# Reading a minibinder interface on a PadR family regulator

A tyrosine on one of the target's helices is the landmark of this binding site, with a proline, a leucine and several charged residues nearby. The target is a PadR family transcriptional regulator, and the binder is a helical minibinder of 68 residues. All structures and changes in binding here come from computation, not experiment.

Target sequence: MSVRSQLLKGVLDGCVLSIIEKETVYGYELSKKLQEAGLDDVSEGTIYPVLLRLQKNGYIRGDMRPSESGPNRKYYSLTDEGRAALNELAVEWERIAEPVTSLMKRGNKND

Starting binder: SRRSVTEYLILYEENKDEAYLRELVRVAKAGKASKAELEAVARRIVNIEKIEDELVDDLIELLEEADQ

Backbone model:
């Protein structure tokens, strides 16, 4: 596991829930949306376990939609429980993000 | 001769018998699946409507371990 993946563990669920809240997406689009947000290098081996976990826990629901060419695709949306989980994660992240950033700052030289 | 994780997934998709998913997990736990194979399986498994909770937990663990 890369250092970046280690740092993302625990908050990636919130990132995924946040993307799904903003728009209904299927798994392939999710990787693209994470990259667009600046979280590139999040592998399929990381994304799909998150989706499986979130669905199992009842935070997202999937809806199979037909495609004109190719297999049906599962599109995700948040459940009420998923919105509550996202809100809780966002609150806790806001609580810790600034202290963590301050503690990890690498040397502050003269301006 | 043992089937691959992909062959077991195909059998599940054709028959809807969770026994094939259990065999898929067993083969993967035995170290007989590459990271690429597990990722390919994951792309299709997310489209399955419902999977037994224990199998989901095993798949999550396998994918996370392979990603290391």

Each design makes one mutation in the baseline, meaning the best binder so far.

## 1. Ile60Val

What happens when Ile60, in the binder's fourth helix, becomes valine?

Predicted affinity is about the same, and the baseline stays. Isoleucine rests against the target's Leu52 and Arg53, whereas valine meets Pro49 and Leu52. One nonpolar contact seems to stand in for another, making the lost carbon tolerable.

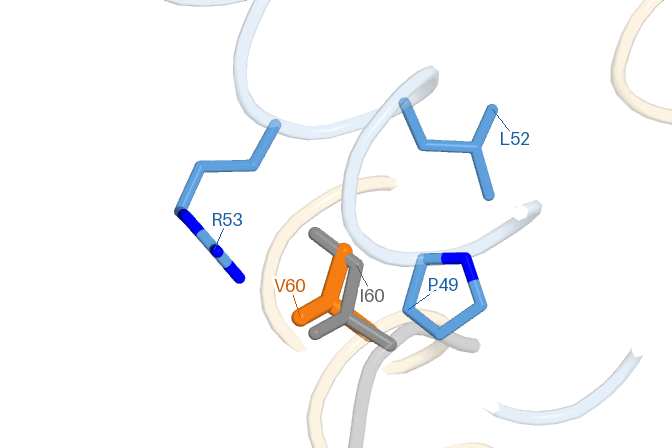
Ile60Val, with the old side chain in gray, the new one in orange, and target residues Pro49, Leu52 and Arg53 in blue. In every panel, a dashed line is a polar contact in that particular model; the text goes by what most predictions agree on, which may be fewer bonds.

## 2. Asp67Ala

How does alanine compare with Asp67, near the end of helix 4?

This design is predicted to bind better and becomes the baseline. Aspartate hydrogen-bonds to the target's Ser43 and Thr46 and touches Gly45, while alanine simply sits against Thr46. Those hydrogen bonds may not repay the cost of pulling water away from a charged group.

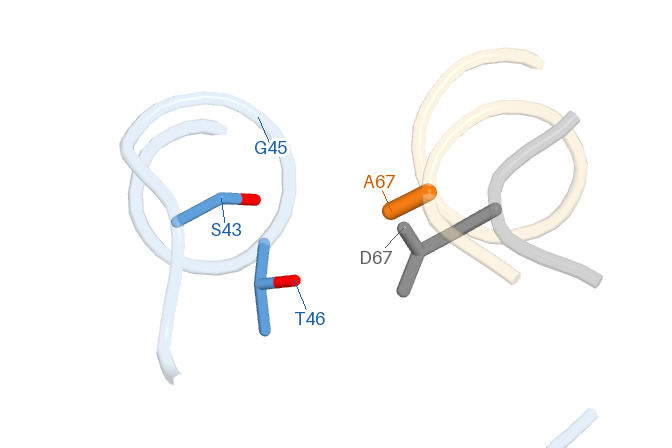
Asp67Ala beside target residues Ser43, Gly45 and Thr46.

## 3. Ile60Lys

What does lysine do in place of the binder's Ile60?

It is predicted to weaken binding greatly, so isoleucine remains. Ile60 lies against the target's Leu52 and Arg53, but the lysine design cannot be placed reliably on the target. A positive charge would plausibly suit neither the oily leucine nor the positive arginine.

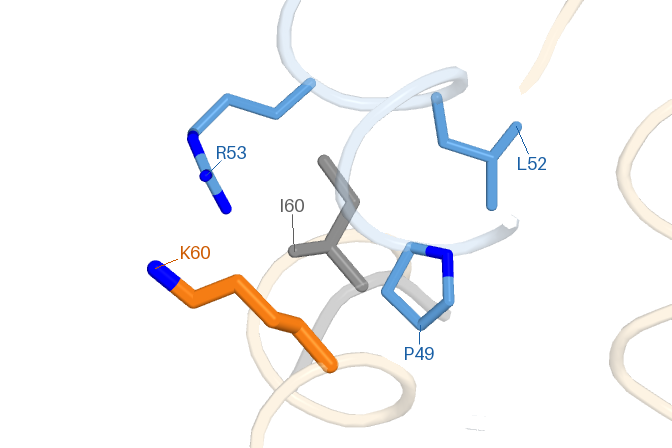
Ile60Lys with target residues Pro49, Leu52 and Arg53.

## 4. Ile45Glu

How does the binder fare with glutamate replacing Ile45 in helix 3?

Predicted binding hardly changes, and the mutation is not kept. Isoleucine touches the target's Leu52. Glutamate instead meets Tyr48 and Tyr76, with a hydrogen bond to Tyr76 and a backbone hydrogen bond to Lys74. Elsewhere, binder residues Ile48 and Leu59 gain packing while Glu39 and Val46 lose some, so the changes may cancel.

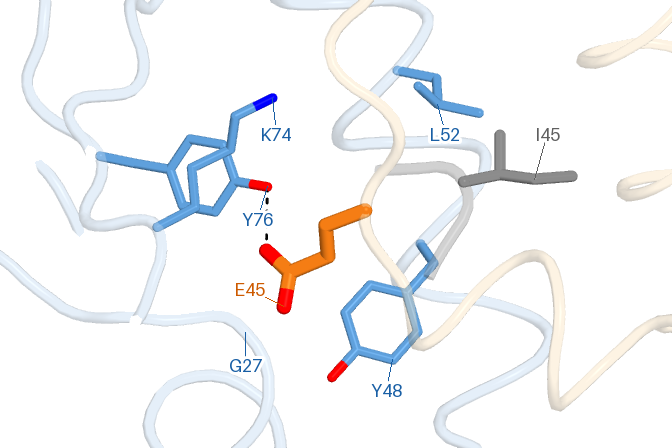
Ile45Glu among target residues Tyr48, Leu52, Lys74 and Tyr76.

## 5. Glu64Gln

What follows from changing Glu64, in binder helix 4, to glutamine?

Predicted affinity is lower, and glutamate stays. Both side chains contact the target's Pro49, but only glutamate forms a salt bridge with Arg53. Because the two are so similar in shape, the missing charge is the likely cause.

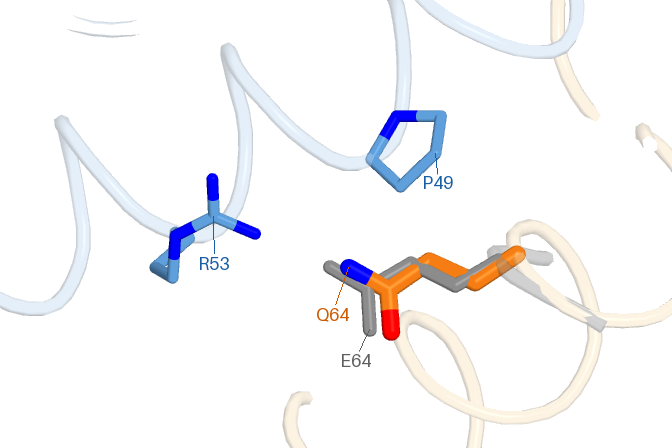
Glu64Gln next to target residues Pro49 and Arg53.

## 6. Gln68Ser

What if the binder's terminal residue, Gln68, becomes serine?

The design is predicted to bind about as well, leaving the baseline as it is. Either residue touches the target's Met1. Chain ends are often mobile, which may explain why side-chain length matters little here.

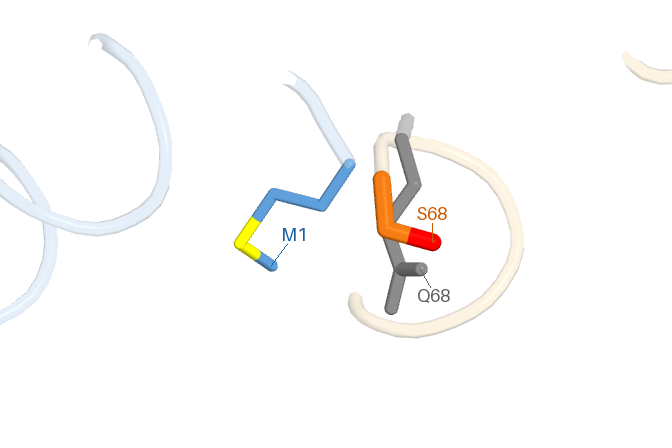
Gln68Ser with target residue Met1.

## 7. Leu63Val

How does valine perform in place of Leu63, in binder helix 4?

It is predicted to weaken binding and is set aside. Valine keeps leucine's contact with the target's Pro49, although binder Ala42 loses touch with target Tyr48. The shorter side chain may fill the space less fully, and valine is also less favorable in a helix.

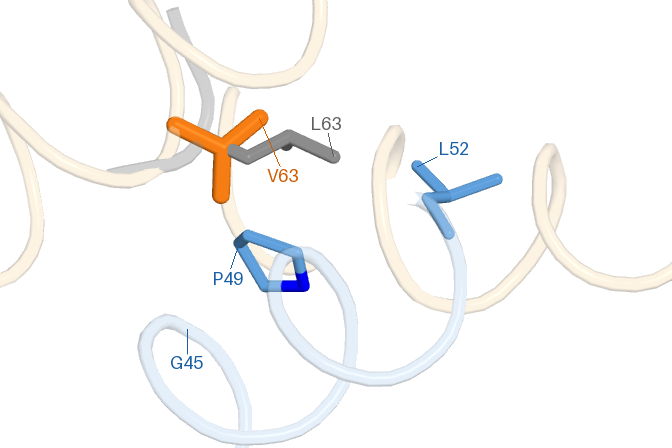
Leu63Val near target residues Gly45, Pro49 and Leu52.

## 8. Ile48Met

What is the effect of methionine at Ile48, in the loop between binder helices 3 and 4?

The design is predicted to bind worse, so Ile48 is retained. Both versions make a backbone hydrogen bond to the target's Lys74, and the contacts do not explain the difference. Possibly a branched side chain steadies the loop better than flexible methionine.

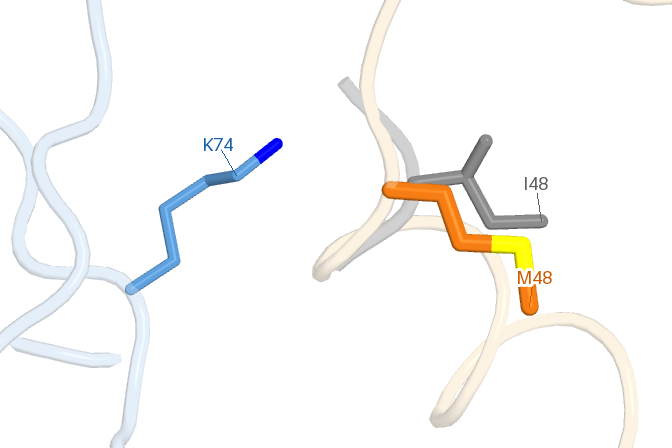
Ile48Met alongside target residue Lys74.

## 9. Ile60Leu

How does the binder's Ile60 compare with its isomer, leucine?

Leucine gives lower predicted affinity and is not adopted. It still meets the target's Leu52 and Arg53, but the surroundings shift. Binder Ala42 leaves target Tyr48 and binder Glu64 leaves target Pro49, while the binder's Val46 and Val56 gain contacts. Since valine is tolerated, this position may prefer a nonpolar side chain that branches close to the backbone.

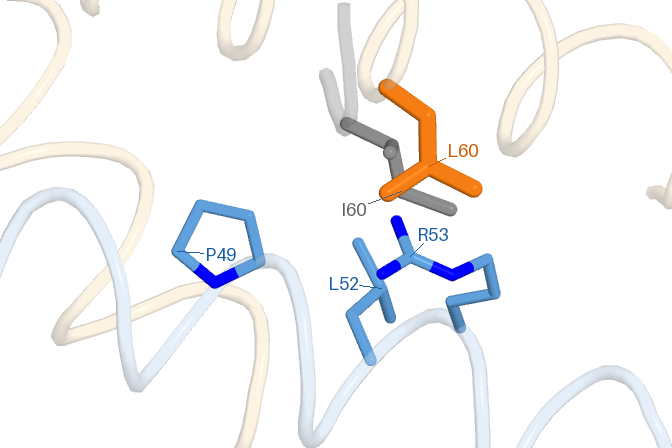
Ile60Leu beside target residues Pro49, Leu52 and Arg53.

## 10. Glu39Ile

What happens when Glu39, in binder helix 3, becomes isoleucine?

Predicted affinity is higher, and the mutation joins Asp67Ala in the baseline. Old and new residues both lie against the target's Gly45, so no new contact accounts for the gain. In the starting model, however, Glu39 is close to the target's Glu44. Isoleucine may relieve repulsion between those negative charges while offering a nonpolar surface.

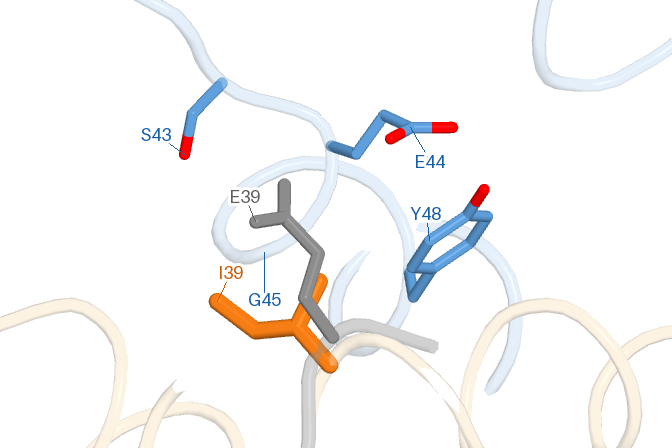
Glu39Ile with target residues Ser43, Glu44, Gly45 and Tyr48.

## 11. Ala42Tyr

What does tyrosine do at Ala42, one turn further along that helix?

This design is predicted to bind far worse, and alanine stays. Ala42 sits against the target's Tyr48, whereas the mutant yields no trustworthy model of the complex. A space suited to a methyl group probably cannot hold an aromatic ring.

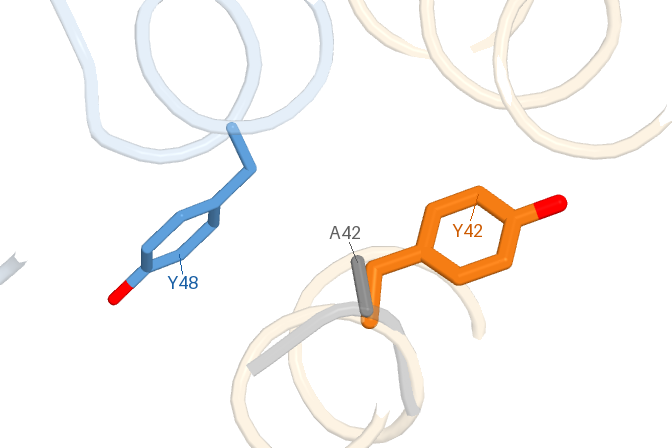
Ala42Tyr and target residue Tyr48.

## 12. Leu59Val

How does swapping Leu59 for valine in binder helix 4 turn out?

The swap is predicted to weaken binding and is dropped. Both residues only graze the target's Leu52, so the contacts offer little explanation. Leucine may better support the helix or the binder's own core.

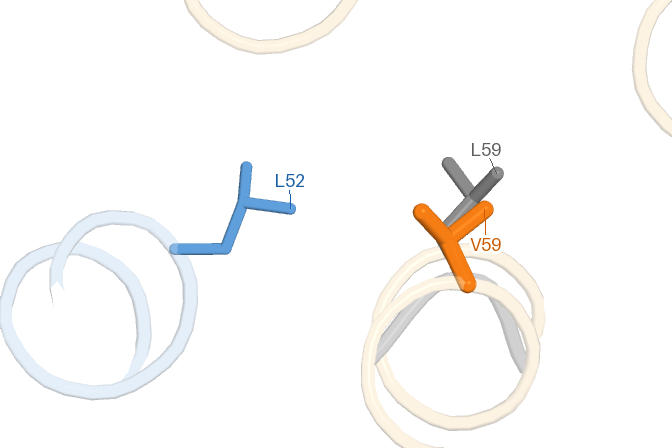
Leu59Val near target residue Leu52.

## 13. Ile48Asn

What if the binder's loop residue Ile48 becomes asparagine?

Predicted affinity is lower, and the baseline holds. The backbone hydrogen bond to the target's Lys74 disappears, leaving asparagine just brushing Gln55. Binder Asn47 also loses its bond to the Lys74 backbone, although Ile39 and Ile45 gain packing. Together with the methionine result, this suggests that isoleucine helps shape the loop.

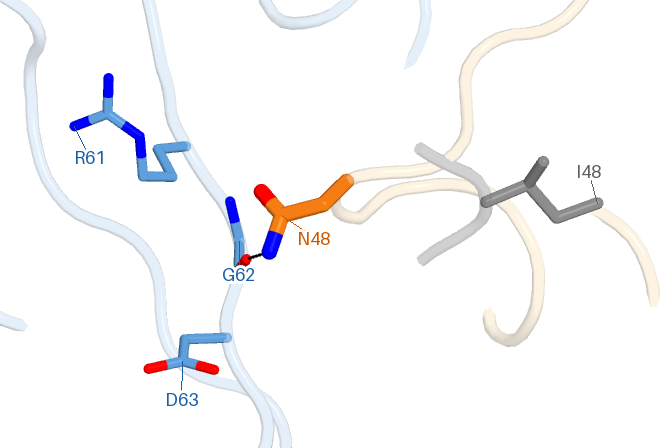
Ile48Asn, with the old binder laid onto the new pose and target residues Arg61, Gly62 and Asp63 drawn.

## 14. Asp57Trp

How does tryptophan fare in place of Asp57, in binder helix 4?

Predicted affinity is much lower, so aspartate is kept. Asp57 forms a salt bridge with the target's Lys56, while the tryptophan design has no dependable bound arrangement. Losing the charge pair, adding bulk, or both could be responsible.

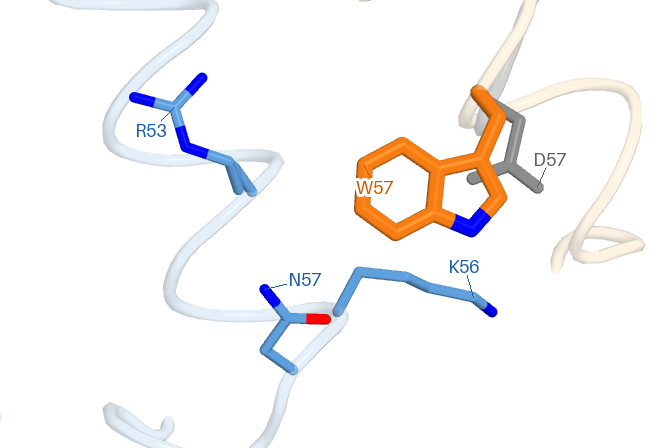
Asp57Trp with target residues Arg53, Lys56 and Asn57.

## 15. Leu63Phe

What comes of putting phenylalanine at the binder's Leu63?

The mutation is predicted to strengthen binding and enters the baseline. Leucine contacts the target's Pro49, and the ring reaches both Pro49 and Leu52. Binder Glu49 also gains a contact with target Met64. The predicted order, valine below leucine below phenylalanine, suggests that fuller coverage of this nonpolar patch helps.

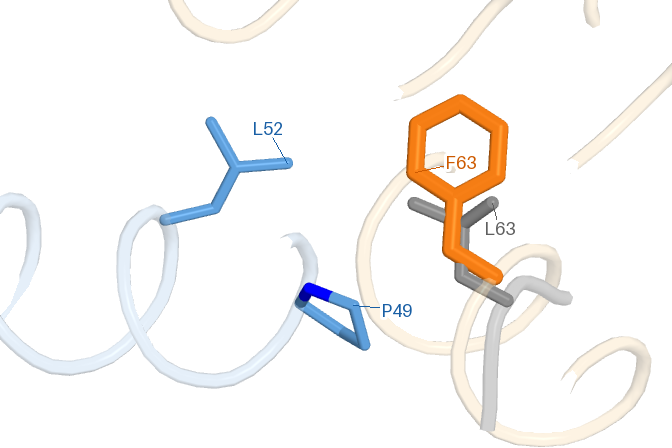
Leu63Phe beside target residues Pro49 and Leu52.

## 16. Arg43Val

What happens when valine replaces Arg43 in binder helix 3?

The design is predicted to bind much worse, and arginine remains. Arg43 leans on the target's Tyr48 and forms a salt bridge with Glu44, whereas valine keeps only the tyrosine contact. The lost charge pair is the likeliest reason, though shorter reach may contribute.

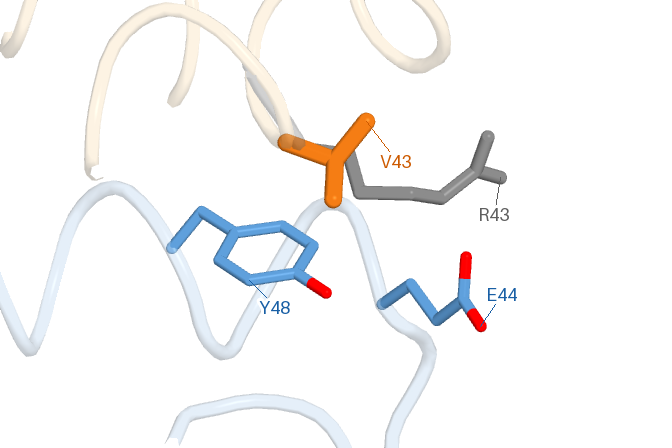
Arg43Val with target residues Glu44 and Tyr48.

## What the target wants

The best design overall is design 15, which carries Glu39Ile, Leu63Phe and Asp67Ala. It is predicted to bind far better than the starting binder, and its interface is modelled with confidence.

Final binder: SRRSVTEYLILYEENKDEAYLRELVRVAKAGKASKAELIAVARRIVNIEKIEDELVDDLIELFEEAAQ

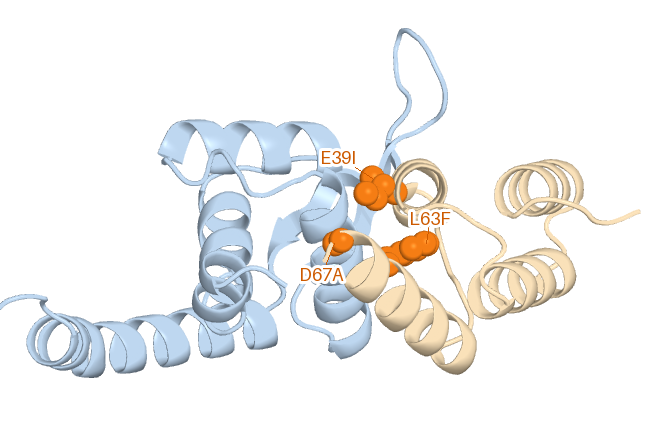
The whole final complex, with the target in pale blue, the binder in pale orange, and side chains that differ from the start as orange spheres.

The predictions favor a nonpolar center over the target's Pro49 and Leu52. Phenylalanine is the best residue tried at binder position 63, while position 60 suits isoleucine or valine, with leucine poorer and lysine far poorer. Near the target's Gly45 and Thr46, they favor isoleucine at binder position 39 and alanine at 67 over acidic residues.

Around that center, the favored charges are those with an opposite partner: binder Arg43 with target Glu44, binder Asp57 with target Lys56, and binder Glu64 with target Arg53. Every mutation tried at these binder positions lowers predicted affinity.

The models also favor a small residue at binder position 42, facing the target's Tyr48, along with leucine at 59 and isoleucine at 48, where the loop hydrogen-bonds to a target strand. Positions 45 and 68 tolerate the mutations tried. The predictions argue most strongly against bulk at 42, a positive charge at 60, and giving up the salt-bridging residues at 43 and 57.